The surface covered by this binder is a largely hydrophobic patch, formed by several helices and edged with charged side chains. It belongs to a helix-turn-helix transcriptional regulator from Bacteroidales, and the sequence used may be just one domain of that protein.

Target: MNEKKMEELIKKYSAIDRCPIRNVISHFSSKWGILILLVLGEAEKLRFNEIYKILPDISPKVLSSTLKSLEQDKLVTRTIYATIPPKVEYRISEDGRTLLPILQELSQWGLMKMAKE

The starting design, a 94-residue minibinder: SKEEKEKKIIIIFSLLFALLSSFHKKFNKEEIYRAYKIAKKHGLEKEFSKMLSSRIELLELKKKNGILSPEEAKAMKRLAKILEKLKKKKKKNS

Predicted structure:
């Protein structure tokens, strides 16, 4: 195996880590990503501080990084309004909205499993 | 294990939000108490109460933004009563 072929394999596996499905699934390992999607799916729009007030025990640092991650995966959109001061709003994207029924069904299945235990 | 408990918390939080969102059709008090009993069985009463509070905060924001339906307004009052009962019960047991 030569060095050029090894470099190509490394790039290929790095691209796998950026797969949209893998990135979406990673949000399911944290309650904040799922909860933010559910909250935004029900509200028309929310500002950072409004989301912060809704979610119990989240730190501002974790909220900021989670919203950034959701935006990078195109599950959440951020809109900046040119007002004084600037107004920033978050909304669930069209792609994010298609996940909501799936999350609801998965959550119901999980509760059923917990009830039987 | 710590990981299994965290997964149960994620399921309960997501489910409570999803279940309460689906009550746009009709508020179902029995389903909420059933979900509470399941959460209690798994030692997640505190997380359940926090999620009810989060749900009420979301409904209050929808009211402020003028998008709260009449059925959601009724549900918000009922959720507040349930939360008060759960807080009194927890205070008594601690």
């Amino acid at each position: 195996m030569n060095e050029k072929k090894m470099e190509e394999l490394i790039k290929k596996y790095s691209a796998i880590d950026r797969c949209p499905i893998r990135n979406v699934i990673s949000h399911f390992s944290s309650k904040w990503g799922i909860l933010i999607l559910l909250v935004l799916g029900e509200a028309e729009k929310l500002r950072f501080n409004e989301i912060y007030k809704i979610l119990p025990d989240i730190s501002p640092k974790v909220l900021s990084s989670t919203l950034k991650s959701l935006e990078q995966d195109k599950l959440v959109t951020r809109t900046i309004y040119a007002t004084i001061p600037p107004k920033v709003e978050y909304r669930i994207s069209e792609d994010g909205r298609t996940l909501l029924p799936i999350l609801q069904e998965l959550s119901q299945w999980g509760l059923m499993k917990m009830a039987k235990e | 294990s710590k990981e299994e408990k965290e997964k149960k918390i994620i399921i309960i939080f997501s489910l409570l939000f999803a279940l309460l969102s689906s009550f746009h059709k009709k508020f179902n008090k029995e389903e909420i108490y059933r979900a509470y009993k399941i959460a209690k069985k798994h030692g997640l009463e505190k997380e359940f109460s926090k999620m009810l509070s989060s749900r009420i905060e979301l409904l209050e924001l929808k009211k402020k933004n003028g998008i709260l339906s009449p059925e959601e307004a009724k549900a918000m009052k009922r959720l507040a009563k349930i939360l008060e009962k759960l807080k009194k019960k927890k205070k008594k047991n601690s």

All structures and binding effects described here were computed, and none was measured. Each mutant was made from the best design so far, called the template. Mutated residues are always the binder's, and the residues they contact are the target's.

The first mutant combined Lys8 to Arg, Ile10 to Met and Leu58 to Ile. Lys8 had touched Met114 and paired with Glu117, Ile10 had rested on Lys31, and Leu58 on Val39, Glu42 and Ile54. The predicted verdict was a large loss. No reliable binding arrangement emerged, so contacts could not explain why such conservative changes fared badly.

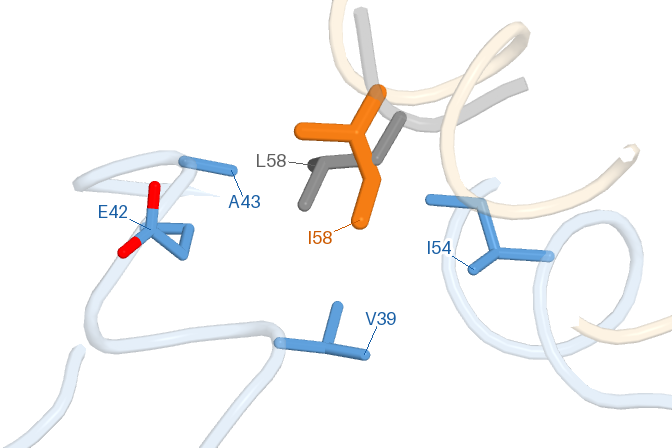
Leu58 to Ile near the target's Val39, Glu42 and Ile54, with the old side chain gray, the new one orange and target residues blue. Each close-up shows one of several predicted models, with close polar atoms joined by dashes; only those that persist from model to model count as bonds in the text.

Next came Ile11 to Val, Leu15 to Gln and Arg55 to Ala. Ile11 had contacted Gly110 and Met114, Leu15 had covered Ser107, Gln108 and Leu111, and Arg55 had formed a salt bridge with Glu42. This mutant looked like a far worse binder in the prediction. Its placement was uncertain, though losing a charge pair may have contributed.

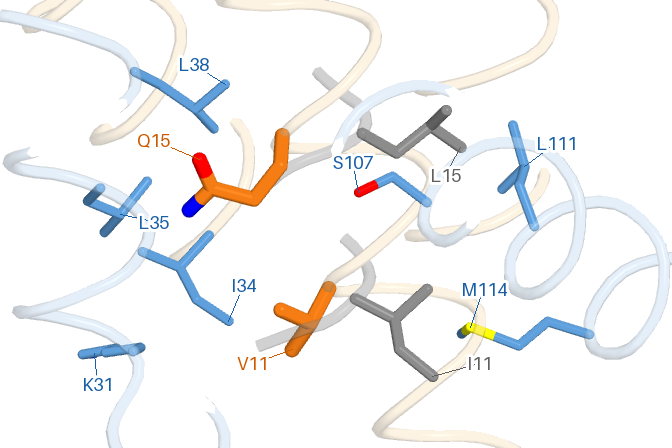
Leu15 to Gln and Ile11 to Val, laid onto the template's pose near the target's Ser107, Leu111 and Met114.

Lys8 to Ser, Ile11 to Met and Arg55 to Val altered the residues facing Glu117, Gly110 and Glu42, respectively. Introducing them sharply lowered predicted affinity. Again there was no dependable model of the complex, but neither serine nor valine could have kept the original salt bridges.

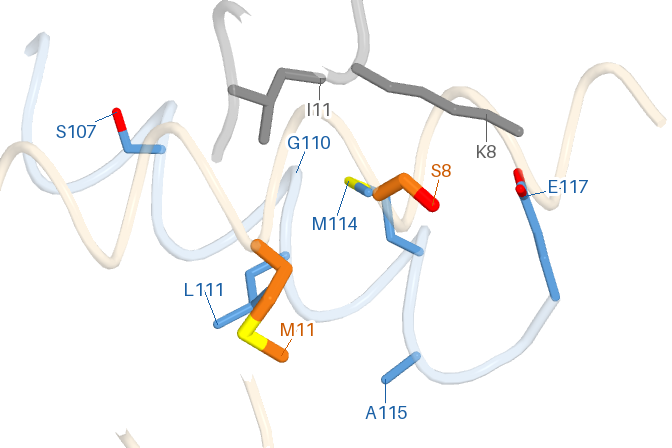
Ile11 to Met and Lys8 to Ser, laid onto the template's pose near the target's Gly110, Met114 and Glu117.

Another mutant carried Ile12 to Phe, Lys41 to Leu and Leu61 to Asn. Ile12 had leaned on Met114, Lys41 had hydrogen-bonded to the backbone of Ala115 and Glu117, and Leu61 had touched Glu50 and Ile54. The computed result was a heavy loss, with no trustworthy pose. Leucine lacks lysine's hydrogen-bonding tip and asparagine is a poor hydrophobic partner, so either might have mattered.

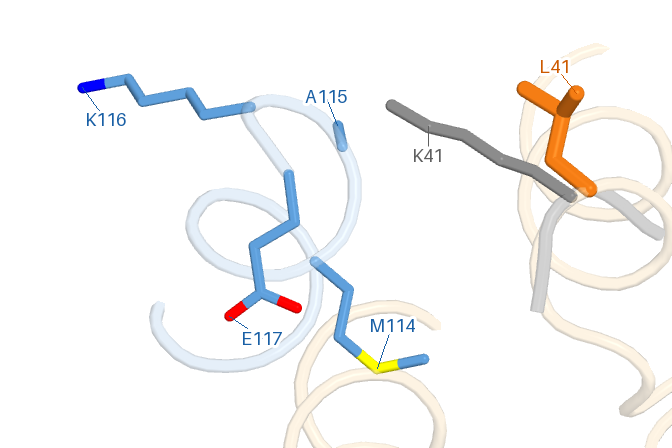
Lys41 to Leu, laid onto the template's pose beside the target's Ala115 and Glu117.

Ser14 to Arg, Ala35 to Asp and Lys50 to Leu followed. Ser14 had grazed Ile34, Leu35, Leu38 and Ser107, Ala35 had just reached Leu111, and Lys50 had paired with Asp57. The mutant was predicted to bind far worse. The binder shifted, bringing Arg14 against Gly110 and Met114, while Leu50 had no lasting partner. Arginine may have been too long for its original site, and Asp35 put a charge beside hydrophobic Leu111.

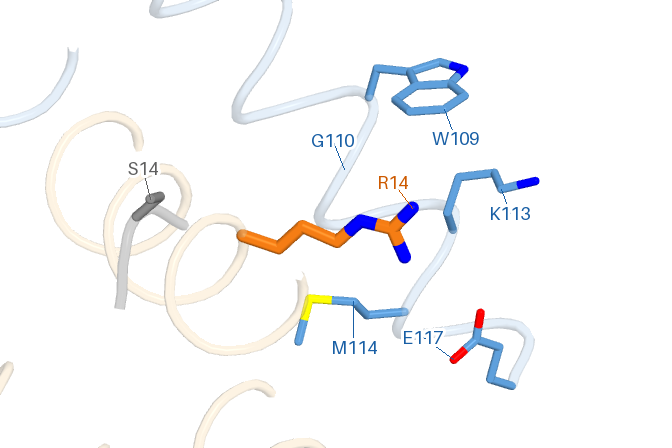
Ser14 to Arg near the target's Gly110 and Met114, with the old binder laid onto the new pose.

Phe13 to Tyr, His42 to Phe and Glu57 to Ala were then made together. Phe13 had touched Leu35, His42 had contacted Met114 and Glu117, and Glu57 had lain along Lys53 and Ile54. Expected affinity fell. Tyr13 hydrogen-bonded to Asp57, but Ala57 lost touch with the target, and Phe42 lacked the hydrogen bond histidine had made to the Met114 backbone. Those losses plausibly outweighed the new bond.

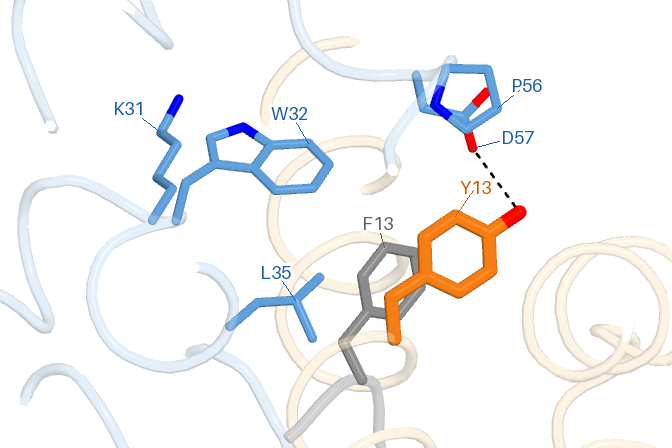
Phe13 to Tyr near the target's Leu35 and Asp57.

Phe13 to Tyr and Leu15 to Gln, at the sites facing Leu35 and Leu111, were next joined by Asn65 to Lys, where there had been no regular contact. The predicted verdict was a gain, and this became the template. Tyr13 touched Lys31 and Leu35, Gln15 kept leucine's contacts while hydrogen-bonding to the Gln108 backbone, and Lys65 formed a salt bridge with Glu50. The added polar pairings probably helped. Both Tyr13 and Gln15 had appeared in losing mutants, a reminder that a group's result does not judge each member.

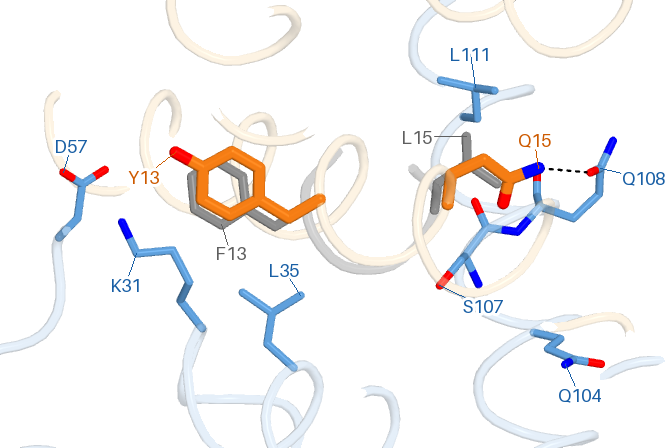
Leu15 to Gln and Phe13 to Tyr near the target's Lys31, Leu35, Gln108 and Leu111.

On that template came Glu6 to Asp, Lys7 to Phe and Lys85 to Glu. Only Glu6 had engaged the target, through a salt bridge to Lys31. The mutant looked like a better binder in the prediction, and all three mutations were kept. Asp6 held the bridge and also nestled against Lys31, while Phe7 and Glu85 found no steady partners. The binder's Ile9, Ile10 and Ile11 gained contacts, suggesting a better-seated first helix, although its Lys8 lost the bridge to Glu117.

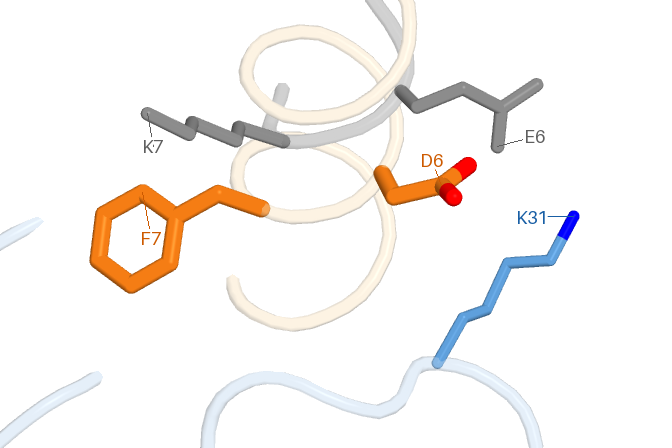
Glu6 to Asp and Lys7 to Phe, shown with the target's Lys31.

Ile11 to Val, Ser14 to Thr and Ile67 to Arg came next. Ile11 now touched Ser107, Gly110, Leu111 and Met114, Ser14 brushed the neighbouring surface, and Ile67 sat unengaged in a loop. Predicted affinity stayed about the same, so the template stood. Val11 kept isoleucine's partners, and Thr14 settled against Leu38, Leu103 and Ser107. Arg67 paired with Glu44 but also approached Lys45, which may have cancelled the benefit.

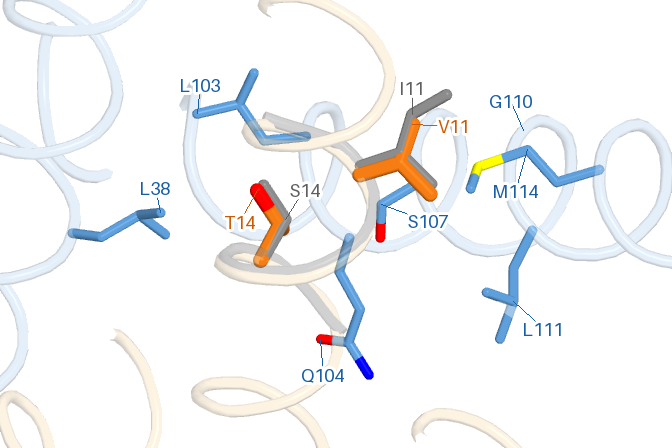
Ile11 to Val and Ser14 to Thr near the target's Leu38, Leu103, Ser107 and Met114.

Ile10 to Glu replaced a residue resting on Lys31 and Ile34, alongside Ser14 to Arg and Ile67 to Leu at positions with little or no contact. The computed verdict was a large loss. Glu10 hydrogen-bonded to the backbone of Lys31, and Arg14 to that of Phe28 and Ser30, while Leu67 only skimmed Glu44. The binder's Asp6 and Ile9 let go of Lys31, perhaps because accommodating arginine disturbed their helix.

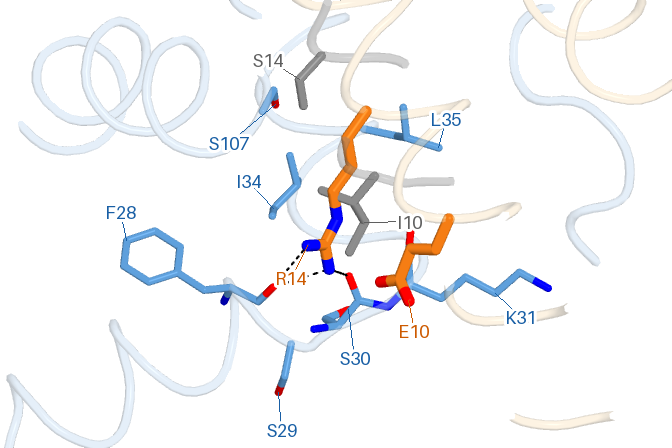
Ser14 to Arg and Ile10 to Glu near the target's Phe28, Ser30, Lys31 and Ile34.

The next mutant had Asp6 to Ser, Glu57 to Phe and Leu58 to Ala. Asp6 had paired with Lys31, Glu57 with Lys53, and Leu58 had spanned Val39, Glu42 and Ile54. It was predicted to be a worse binder. Both salt bridges disappeared, and Ala58 reached only Ile54. Phe57 still lay against Lys53 and Ile54, but apparently could not make up for the missing charges and bulk.

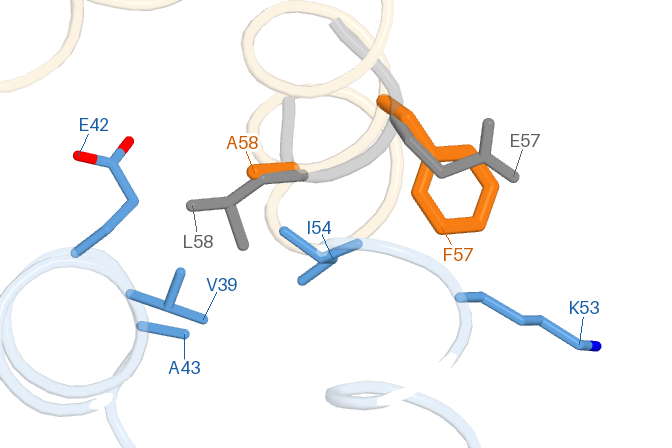
Leu58 to Ala and Glu57 to Phe near the target's Val39, Glu42, Lys53 and Ile54.

Ile10 to Ser, Ser14 to Asn and Ala18 to Leu changed the contact with Lys31 and Ile34, the light touch near Leu38, and the contact with Gln104. Together they left expected affinity about level and were not kept. Ser10 lost Ile34, but Asn14 picked it up, touched Leu38 and hydrogen-bonded to the Leu35 backbone. Leu18 also reached Leu38. Gains and losses seemed to balance.

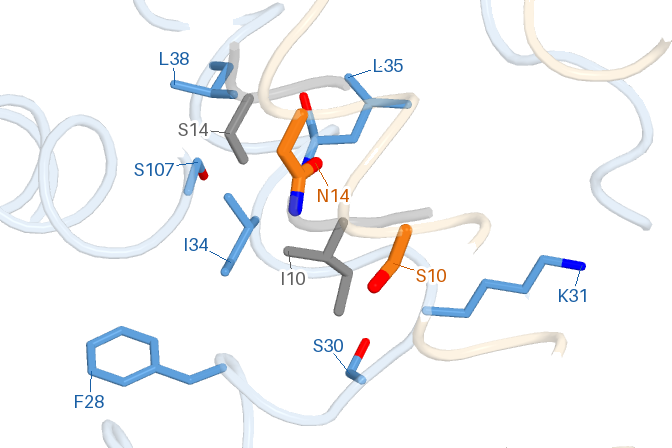
Ser14 to Asn and Ile10 to Ser near the target's Lys31, Ile34, Leu35 and Leu38.

Ser14 to Phe was tried with Ile67 to Thr and Glu84 to Lys. Of the old residues, only the serine had made even glancing contact. The predicted result was a loss. Phe14 pressed against Ile34, Leu38, Leu103, Gln104 and Ser107, while the other two remained unengaged. More contact did not mean a better design, possibly because the ring crowded its site.

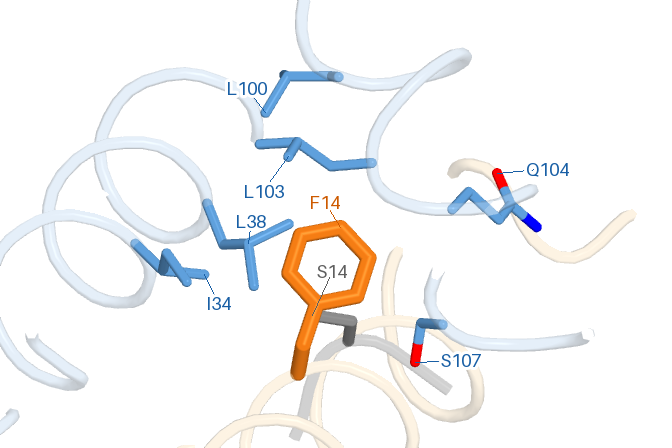
Ser14 to Phe among the target's Ile34, Leu38, Leu103, Gln104 and Ser107.

Phe17 to Tyr, Ser21 to Asn and Arg55 to His all involved Glu42. Phe17 had touched it along with Leu38 and Val39, Ser21 had grazed it, and Arg55 had formed the salt bridge. This mutant looked weaker in the prediction. Asn21 hydrogen-bonded to Glu42, but Tyr17 and His55 both lost it, and the binder's Asp6 left Lys31. A neutral hydrogen bond was probably a poor substitute for the charge pair.

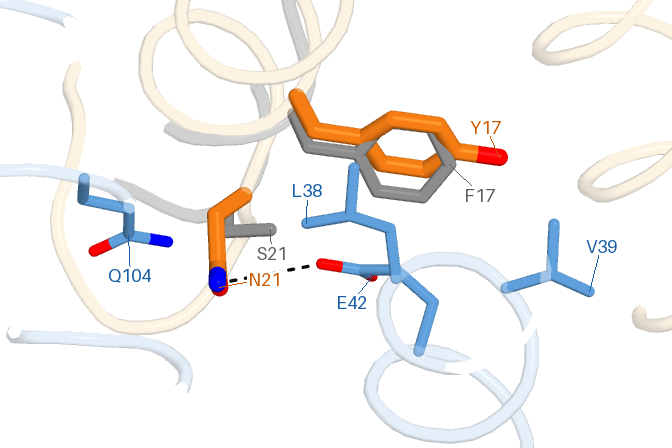
Phe17 to Tyr and Ser21 to Asn near the target's Leu38, Val39 and Glu42.

Lys8 to Val, Tyr13 to Leu and Ser14 to Gln altered residues beside Met114, Leu35 and Ser107, respectively. Introducing them greatly reduced predicted affinity. Val8 and Leu13 kept their partners, and Gln14 touched Ile34 and hydrogen-bonded to Ser107. Elsewhere, the binder's Asp6 lost Lys31 and its Ile12 lost Met114, suggesting that another long side chain at position 14 had unsettled the helix.

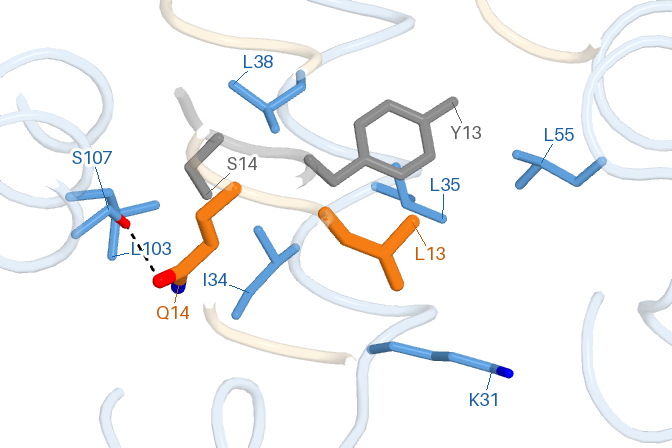
Ser14 to Gln and Tyr13 to Leu near the target's Ile34, Leu35 and Ser107.

Then came Ile9 to Leu, Ile11 to Leu and Gln15 to Asn. Ile9 had rested on Lys31, both Ile11 and Gln15 had touched Leu111, and Gln15 had hydrogen-bonded to Ser107 in this template. The computed verdict was a loss. Leu9 left Lys31, Leu11 missed Leu111, and Asn15 kept only Leu111. Side-chain shape and reach seemed to matter even where the chemistry hardly changed.

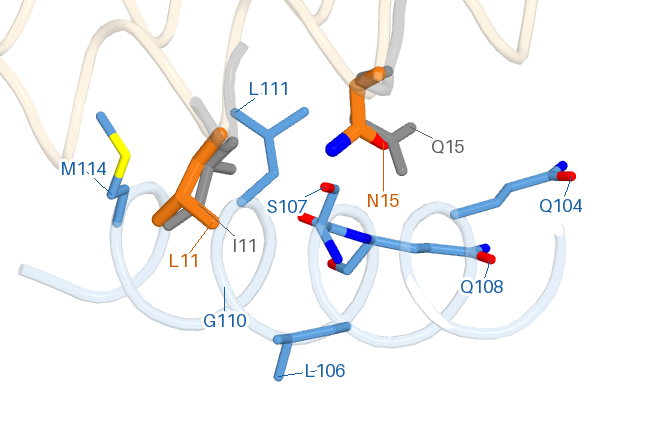
Ile11 to Leu and Gln15 to Asn near the target's Ser107, Gln108, Leu111 and Met114.

Lys8 to Met, Ser14 to Tyr and Leu61 to Tyr replaced a contact with Met114, the serine's slight contacts, and contacts with Leu46 and Glu50. The mutant was predicted to bind far worse. Met8 stayed on Met114, Tyr14 hydrogen-bonded to the backbone of Leu100 and Gln104, and Tyr61 to that of Lys45. However, the binder's Ile9, Gln15 and Ala18 each lost a contact, as though the added bulk had propped the surfaces apart.

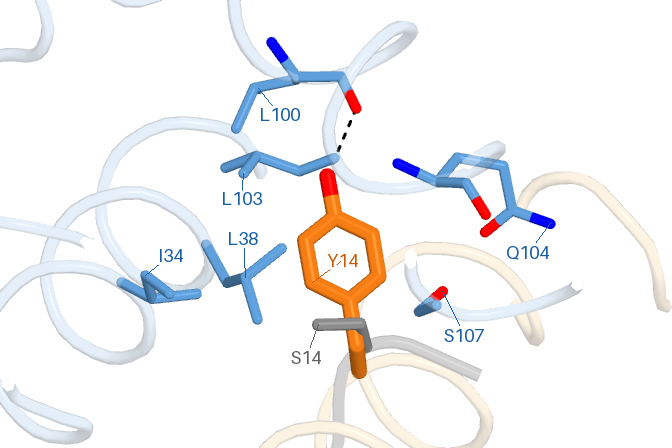
Ser14 to Tyr near the target's Leu38, Leu100, Leu103, Gln104 and Ser107.

Lys8 to Gly, Ala35 to Leu and Leu61 to Ile were also combined. Lys8 had touched Met114, Ala35 had scarcely reached Leu111, and Leu61 had rested on Leu46 and Glu50. Predicted affinity rose, and the mutant became the template. Gly8 kept only a trace of contact, the binder's new Leu35 sat against Leu111, and Ile61 touched Glu50 and Ile54. Better hydrophobic fit was a likely reason, though no mutation was tested alone.

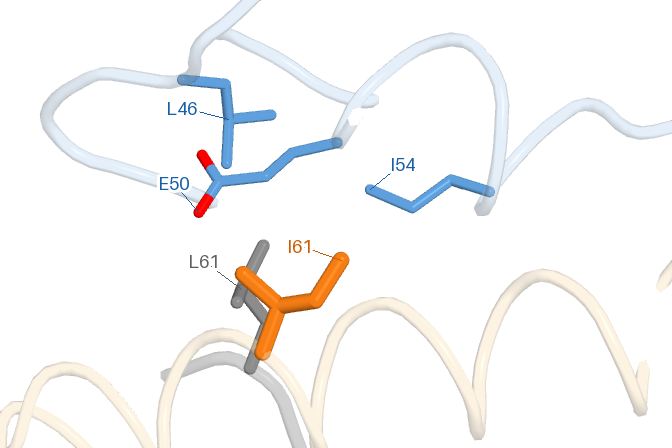
Leu61 to Ile near the target's Leu46, Glu50 and Ile54.

That mutant was the best overall, with a confidently modelled interface and much better predicted binding than the start. It carried Asp6, Phe7, Gly8, Tyr13, Gln15, Leu35, Ile61, Lys65 and Glu85.

Final design: SKEEKDFGIIIIYSQLFALLSSFHKKFNKEEIYRLYKIAKKHGLEKEFSKMLSSRIELLEIKKKKGILSPEEAKAMKRLAKILEELKKKKKKNS

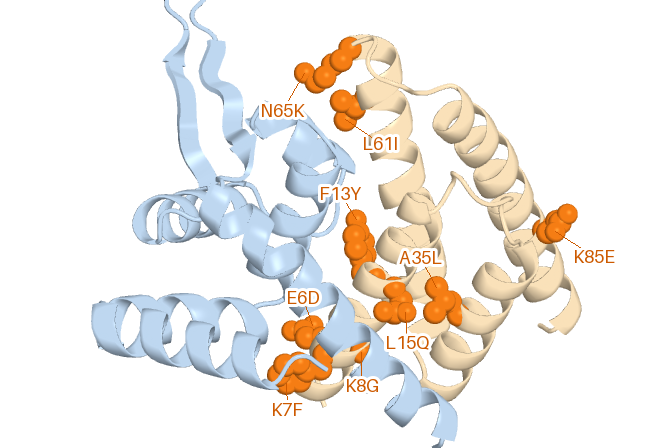
The whole final complex, with the target pale blue, the binder pale orange and side chains that differ from the start as orange spheres.

For this target, the predictions favor a closely fitted hydrophobic centre. The binder's Ile11, Ile12, Leu35 and Ile38 covered the patch around the target's Leu111 and Met114. Its aromatic Tyr13 and Phe17 covered the target's Leu35, Leu38 and Val39, while its aliphatic Leu58 and Ile61 met the target's Ile54.

Around that centre, they favor complementary charges and polar side chains with the right reach. The binder's Asp6, Lys50, Arg55 and Lys65 paired with the target's Lys31, Asp57, Glu42 and Glu50, respectively. Its Gln15 hydrogen-bonded to the target's Ser107, and its Lys41 and His42 to the target's backbone from Met114 to Glu117.

The predictions argue against long or bulky residues at binder position 14, where serine, threonine and asparagine were tolerated but every mutant with arginine, glutamine, phenylalanine or tyrosine lost. Mutants that replaced the binder's Arg55 or Leu58 also always lost. Because mutations came in groups, these are inferred preferences, but they favor preserving existing charge pairs and filling small gaps without crowding the first helix.